# Shaping a nanobody against an excisionase-family protein

How does a binder grip a small helical protein whose greasy side chains lie among charged ones? Covering hydrocarbon is generally favorable, but stripping water from a polar group costs energy unless a partner replaces it. Here that problem was posed by an excisionase-family DNA binding domain-containing protein from Bacillota.

The target: MSTTLSSKDAYSLMLKDYPDVMNIDQMCEILGVSTKTGYKLLKNGDVTYIKIGRTYRIPKAHIISYLRVGNEQPSI

The starting nanobody: QVQLVESVGGLVQPGDSLRLSCAASGPVNSNFPAAWFRQVPGKEREFVSHITWRGRTNYADSVEGRFTISRDSAKRTVYLQMNTLAPEDTAAYYCAALDPIKEAGDRPRFYISWGQGTLVTVSS

Predicted starting complex, target first:
């Protein structure tokens, strides 16, 4: 279903070619952050993930939800 | 606060090429993730292309093979090379950048910053 363009819609479109479950490198690439910052986001619970052994499994939907929470514009 | 300044668009003929640029200023990483969107009046803003931090590119099906997104990290500028333009490509083109801002203590927050838009008209 298409709606007016918003930060939510933009993020979904930008990620359409990414798999539904990603590793930390893919998440960091999408967010434009270092791996150190990426691990911090996971540790702090900002992006919910599943860890199986040494492997992080991060649902795309969780990355999109994180981006939506942070899409308020700052006051100028 | 990141600011995005788009190049002037233009009026071109079908089959022509045009290159748009989008320069970022402010506290932005030189490899900032960026995208191009376009909008025809009365329609929704449509995704065109996206470039990631590491340079991976993605395209809408309607432009793949004709448009190329690229980045000059030294100039903090993103480009959209549009080849084989058709009347259907007529739209206002907007660049967008993912803008990391720290507002709640040390936790990063991310916003999409938008350029003002630039009109590209392909005559029919």
């Amino acid at each position: 279903m298409s709606t007016t363009l918003s930060s939510k819609d933009a993020y979904s479109l930008m990620l359409k070619d990414y798999p539904d479950v990603m590793n930390i490198d893919q998440m960091c690439e999408i967010l434009g952050v270092s791996t150190k910052t990426g691990y911090k986001l996971l540790k702090n619970g900002d992006v919910t993930y599943i860890k199986i052994g040494r492997t992080y499994r991060i649902p795309k939907a969780h990355i999109i939800s994180y981006l939506r929470v942070g899409n308020e514009q700052p006051s100028i | 606060q990141v600011q995005l300044v788009e190049s002037v668009g233009g009026l071109v003929q079908p089959g022509d090429s045009l290159r748009l640029s989008c320069a970022a200023s402010g506290p932005v990483n030189s490899n900032f993730p960026a995208a191009w969107f376009r909008q025809v009046p009365g329609k929704e803003r449509e995704f065109v292309s996206h470039i990631t931090w590491r340079g991976r590119t993605n395209y809408a099906d309607s432009v793949e093979g004709r448009f190329t997104i690229s980045r000059d990290s030294a100039k903090r500028t993103v480009y959209l090379q549009m080849n084989t333009l058709a009347p259907e490509d007529t739209a206002a083109y907007y660049c967008a950048a993912l803008d990391p801002i720290k507002e709640a203590g040390d936790r990063p927050r991310f916003y999409i910053s938008w350029g003002q838009g630039t009109l590209v008209t392909v005559s029919s």

Residues are numbered sequentially along each chain, not by an antibody scheme, and all mutations were in the nanobody. Every structure was computed, and each mutation's effect was inferred from how a model rated the interface, not from measurement.

## T52L and I112R

The first mutant changed Thr52 in CDR2 and Ile112 in CDR3. Neither had assignable contacts, because the starting design could not be placed reliably on the target. The pair was predicted to be harmful. Placement remained uncertain, leaving no structural explanation, and the starting design stayed as the current lead.

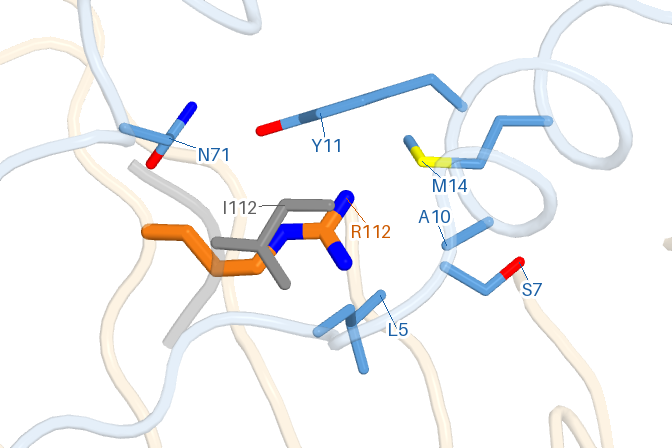
I112R near target Tyr11, Met14 and Asn71, with the old side chain gray, the new one orange and target residues blue. Each close-up shows one of several predicted models, with close polar atoms joined by dashes; the text follows the consensus of the predictions, so the two can differ.

## E103D and Y111I

Next, CDR3's Glu103 was shortened and Tyr111 lost its ring, both without known partners. The predicted effect was negative. With still no dependable pose to interpret, both were dropped.

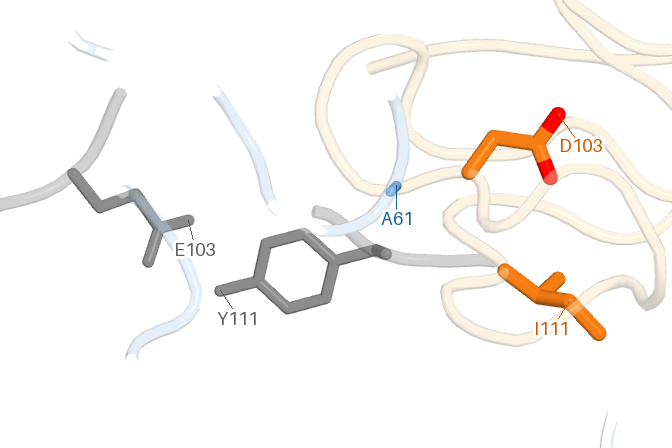
Y111I and E103D with target Ala61, the old binder laid onto the new pose.

## P100M

Pro100, also in CDR3 and also unplaced, became methionine. This was predicted to be helpful, and the mutant became the current lead. A pose emerged in which Met100 just grazed target Val33. So light a touch explained little; removing proline's backbone constraint may also have mattered.

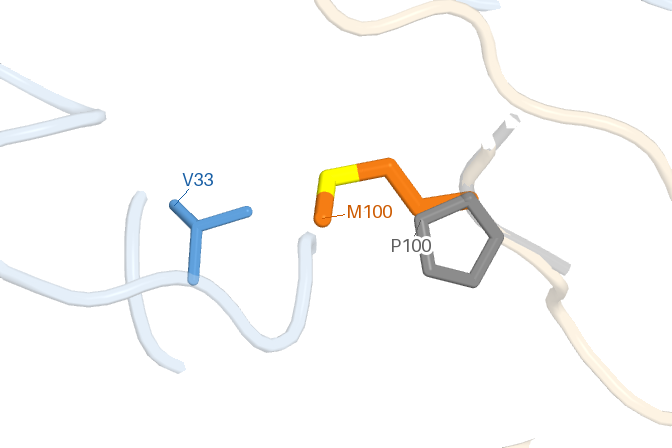
P100M beside target Val33.

## H50I

His50, in CDR2, rested against target Met14 and was exchanged for isoleucine. The swap was predicted to be damaging, and the model no longer settled on a pose. Perhaps the flat, polar ring suited this spot better than a branched hydrocarbon. Histidine stayed.

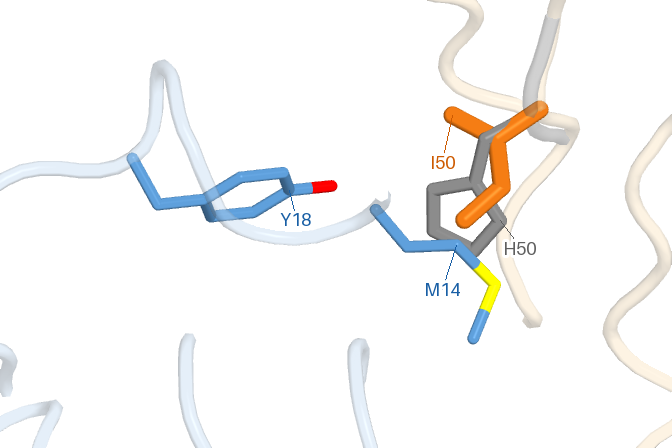
H50I near target Met14 and Tyr18, the mutant laid onto the earlier design's pose.

## W53S and F110P

Two aromatics were replaced together. Trp53 in CDR2 lay against target Gly32 and Val33, and Phe110 in CDR3 against Leu31, Val33, Tyr66 and Leu67. The predicted effect was positive, and both mutations were carried forward.

Ser53 hydrogen-bonded to the backbone of target Glu29. Pro110 retained Tyr66 and Leu67 and made a backbone hydrogen bond to Asn71. Elsewhere, binder Pro33 met target Gly32, Arg56 bonded to the Asp17 backbone, and Asp61 formed a salt bridge with Lys16, while some contacts with target Ser7, Leu13 and Met14 disappeared. Shedding bulk may have let the nanobody reseat, though neither mutation could be credited alone.

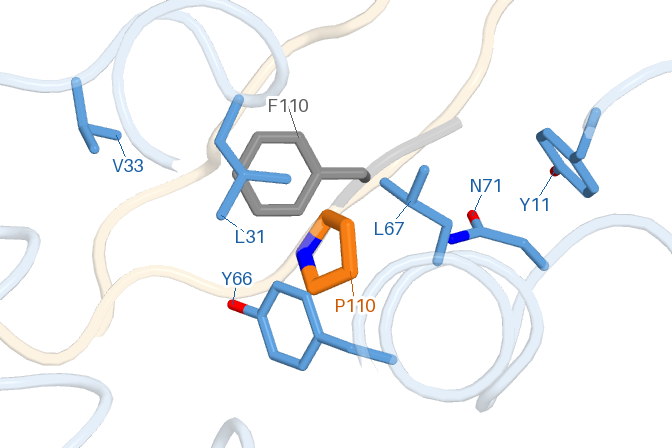
F110P among target Leu31, Val33, Tyr66, Leu67 and Asn71.

## M100E

Met100, by now nestled against target Val33 and Tyr66, became glutamate. The mutation was predicted to be harmful and was discarded. Glu100 found no lasting partner, and binder Pro110 lost target Leu67, among other shifts. A carboxylate was probably too costly to dehydrate beside this nonpolar patch.

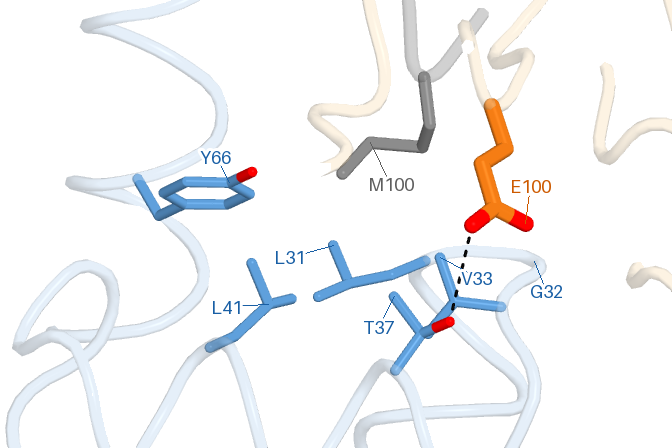
M100E near target Leu31, Val33 and Tyr66.

## S53L

Ser53, bonded to the backbone of target Glu29, was enlarged to leucine. This was predicted to be severely damaging, so serine remained. Leu53 leaned on target Gly32, and the hydrogen bond was gone. Either crowding or the missing bond could have been responsible.

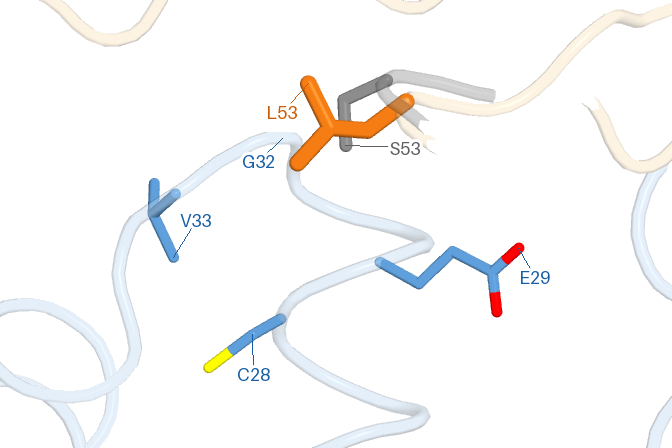
S53L beside target Glu29 and Gly32.

## T52L, S53F and N58T

Three CDR2 residues changed at once. Thr52 and Ser53 hydrogen-bonded to target Glu29, while Asn58 bonded to the Met14 backbone and touched Lys16. The predicted effect was strongly negative, and none was kept.

Leu52 lay against target Tyr18 and Glu29, Phe53 against Gly32, and Thr58 merely brushed Lys16 and Asp17. Their hydrogen bonds had all vanished. Bulk at 53 was again a suspect, but the combination could not establish that.

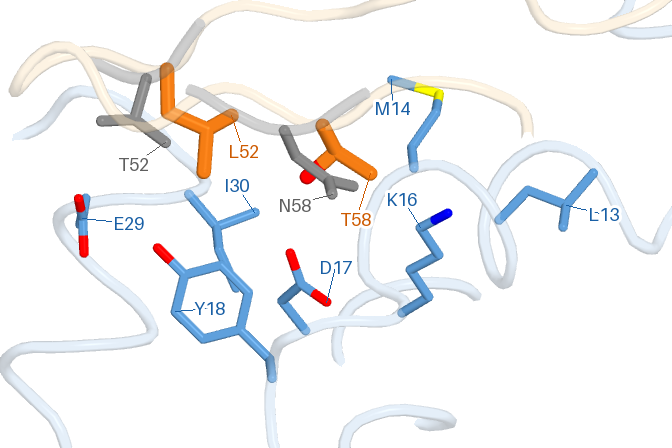
N58T and T52L near target Met14, Lys16, Asp17, Tyr18 and Glu29.

## I112L

Ile112 touched target Tyr11 and Asn71, with a backbone hydrogen bond to the latter. Changing it to its isomer, leucine, was predicted to be advantageous, giving a new current lead.

Leu112 contacted target Ser7 and Tyr11, and its backbone bonded to both Tyr11 and Asn71. Binder Ala35, Phe37 and Phe47 picked up target Met14, Leu13 and Lys16, respectively, although some polar links, including the Lys16 salt bridge, were lost. Moving the branch away from the backbone probably allowed closer seating.

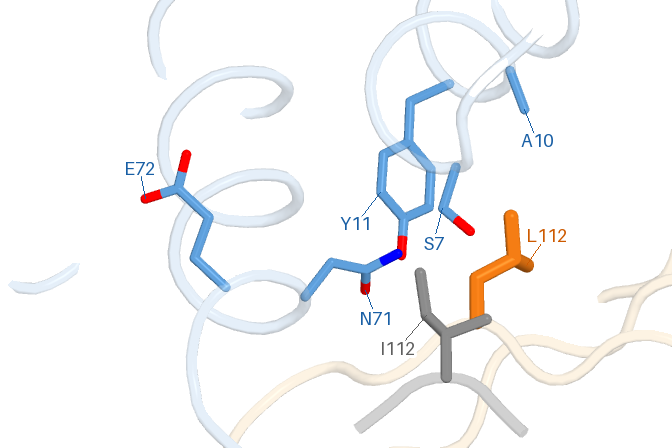
I112L near target Ser7, Tyr11 and Asn71.

## R56Y

Arg56 in CDR2 only skimmed target Tyr18 and Glu29. Tyrosine in its place was predicted to be harmful and was not adopted. It skimmed the same residues plus Asp17, so the contacts did not explain the result. Positive charge near those acids may have been useful.

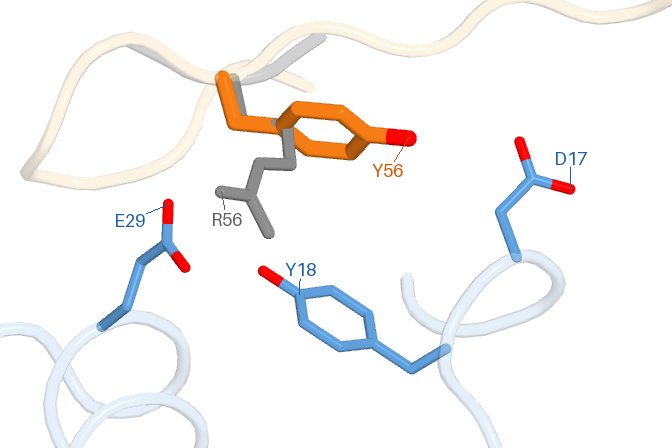
R56Y near target Asp17, Tyr18 and Glu29.

## N58L, Y59F and L112W

Binder Asn58 bonded to the backbone of target Met14, the backbone of Tyr59 bonded to Lys16, and Leu112 engaged Ser7, Tyr11 and Asn71. Replacing all three was predicted to be damaging, and the current lead stood.

Leu58 covered target Met14, Lys16 and Asp17, while Phe59 scarcely reached Lys16. Trp112 met Leu5, Tyr11 and Met14, bonding to Tyr11 but not Asn71. The Lys16 salt bridge returned, yet binder Ala35 and Phe37 lost their hold on target Met14 and Leu13. Added bulk may have propped the surfaces apart, though no single culprit was isolated.

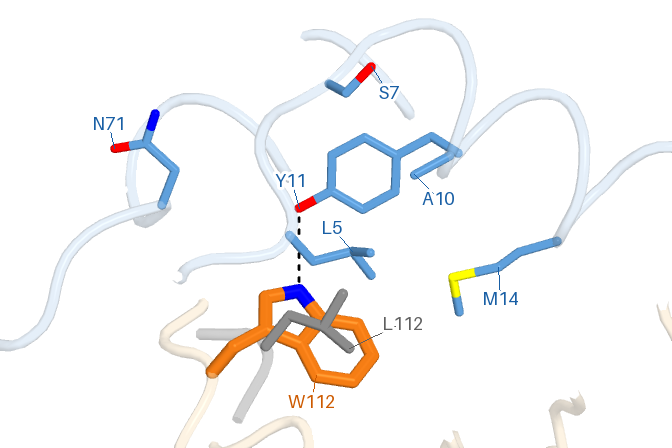
L112W near target Leu5, Tyr11, Met14 and Asn71.

## P108V

Pro108 in CDR3 sat against target Thr37 and Leu41, its backbone bonded to Tyr66. Valine was predicted to be tolerated, with no clear gain, so proline stayed. Val108 gave up the side-chain contacts but preserved the bond, and binder Trp114 gained target Leu5. The backbone may have mattered more here than the ring.

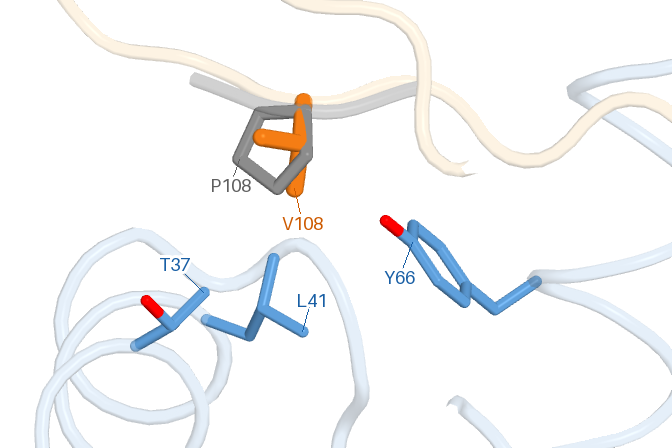
P108V near target Thr37, Leu41 and Tyr66.

## T52S, N58S and P108I

Thr52 touched target Tyr18 and bonded to Glu29, Asn58 bonded to the Met14 backbone, and Pro108 held Thr37, Leu41 and Tyr66. Changing them together was predicted to be helpful, and all three entered the current lead.

Ser52 kept the Glu29 bond, Ser58 rested on target Asp17 without the Met14 bond, and Ile108 retained only the backbone link to Tyr66. Binder Leu112 also reached target Met14. Smaller CDR2 residues may have eased the fit, but the contacts offered no clear cause.

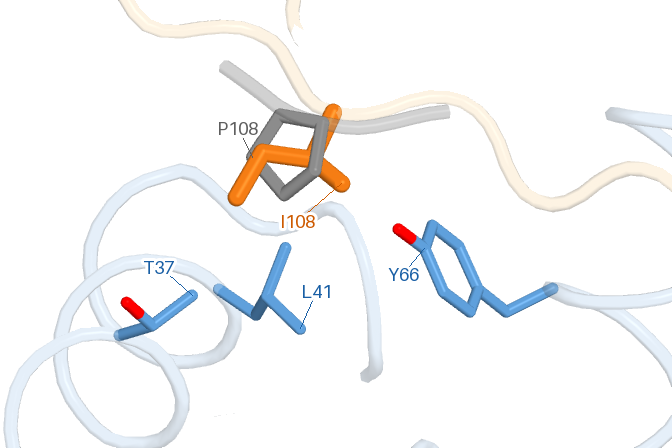
P108I near target Thr37, Leu41 and Tyr66.

## L112I

Leu112, touching target Tyr11 and Met14 and bonded through its backbone to Tyr11 and Asn71, was returned to isoleucine. The predicted effect was negative, so leucine was retained. Ile112 held only Asn71, and binder Lys102 approached the like-charged target Lys40. This supported the earlier inference that branch position mattered.

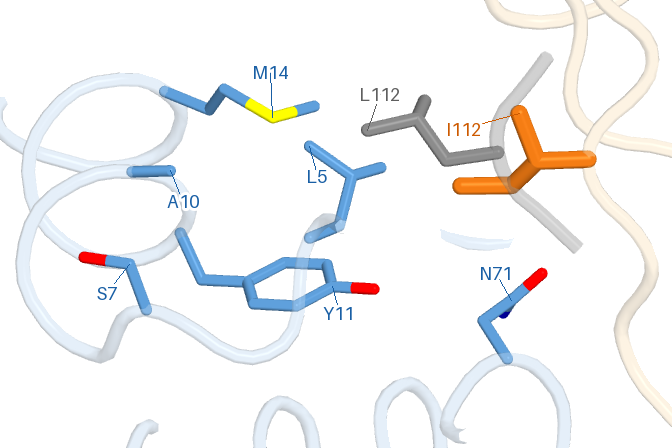
L112I near target Tyr11, Met14 and Asn71.

## L98F

Leu98 in CDR3 fitted among target Tyr11, Leu31 and Leu67. Phenylalanine was predicted to be harmful and was set aside. It had the same neighbors, but binder Arg109 lost target Gly70 and Leu112 lost Met14. The larger ring probably displaced the rest of the loop.

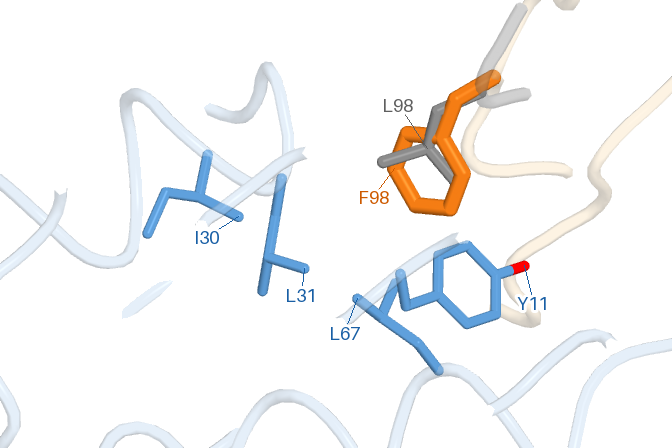
L98F among target Tyr11, Ile30, Leu31 and Leu67.

## S53A

Ser53 still bonded to the backbone of target Glu29. Removing its hydroxyl was predicted to be harmless, though without benefit, and serine stayed. Ala53 only brushed target Glu29 and Gly32. Since the bond was dispensable, leucine's earlier penalty probably came from size.

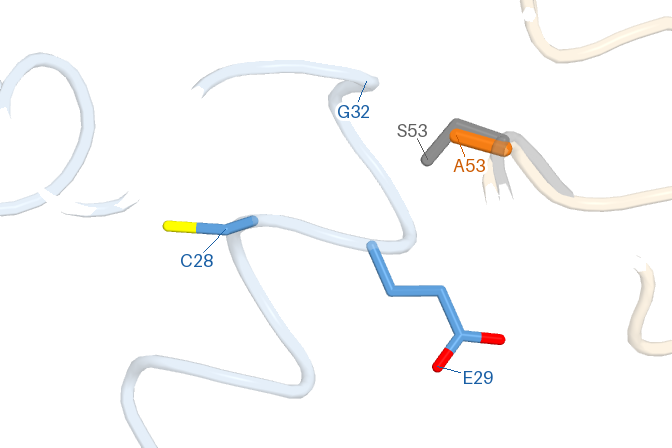
S53A beside target Glu29 and Gly32.

## S52A

Ser52 both touched and hydrogen-bonded to target Glu29. Alanine was predicted to be tolerated, leaving the current lead unchanged. Ala52 kept the touch without the bond, while binder Arg54 formed a salt bridge with target Asp25 and Tyr111 met Asn71. Either the hydroxyl contributed little or these gains compensated.

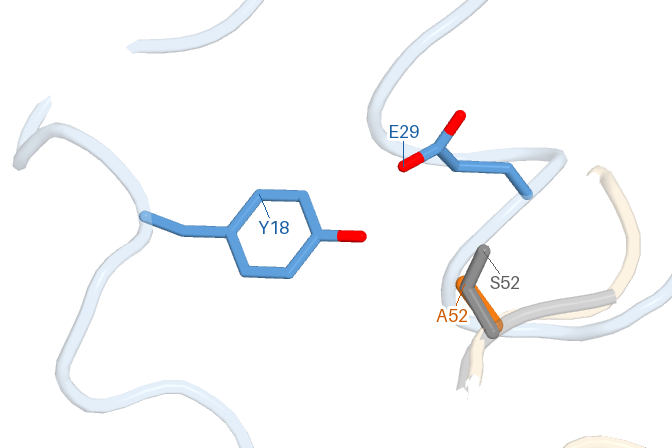
S52A near target Tyr18 and Glu29.

## What this target wants

The best design carried T52S, W53S, N58S, P100M, P108I, F110P and I112L. It was predicted to be far better than the start, with a confidently modelled interface.

Its sequence: QVQLVESVGGLVQPGDSLRLSCAASGPVNSNFPAAWFRQVPGKEREFVSHISSRGRTSYADSVEGRFTISRDSAKRTVYLQMNTLAPEDTAAYYCAALDMIKEAGDRIRPYLSWGQGTLVTVSS

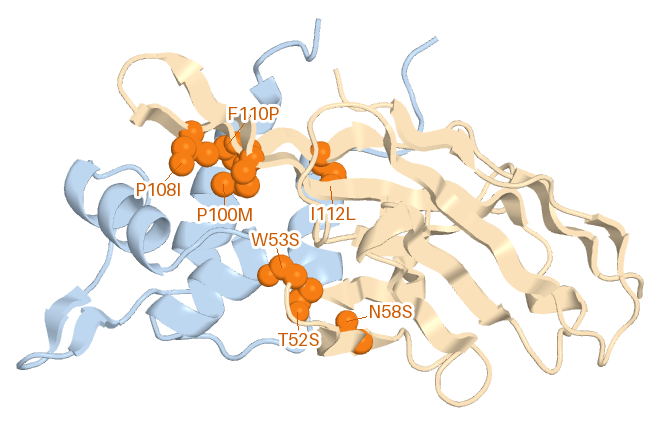
The final complex, with the target pale blue, the binder pale orange and side chains that differ from the start as orange spheres.

The predictions favored moderately sized nonpolar side chains in CDR3: Leu98 against target Tyr11, Leu31 and Leu67, Met100 against Leu31, Val33 and Tyr66, and Leu112 against Tyr11 and Met14. Binder Pro110 covered target Tyr66 and Leu67, while the backbones at 108 and 112 supplied hydrogen bonds. Framework Phe37, Arg45, Phe47 and Trp114 extended the contact across the target's N-terminal stretch.

In CDR2, the predictions favored keeping His50 against target Met14 and Arg56 by Tyr18. Small residues suited 52 and 53 beside target Glu29, where either hydroxyl could be spared individually. Serines at 52 and 58, Ile108 and Pro110 were helpful only as tested in combinations.

The predictions argued against bulk at 53, an aromatic ring at 98, an acid at 100 and branching next to the backbone at 112. In these models, a side chain did best when it filled its space and left its neighbors' contacts intact.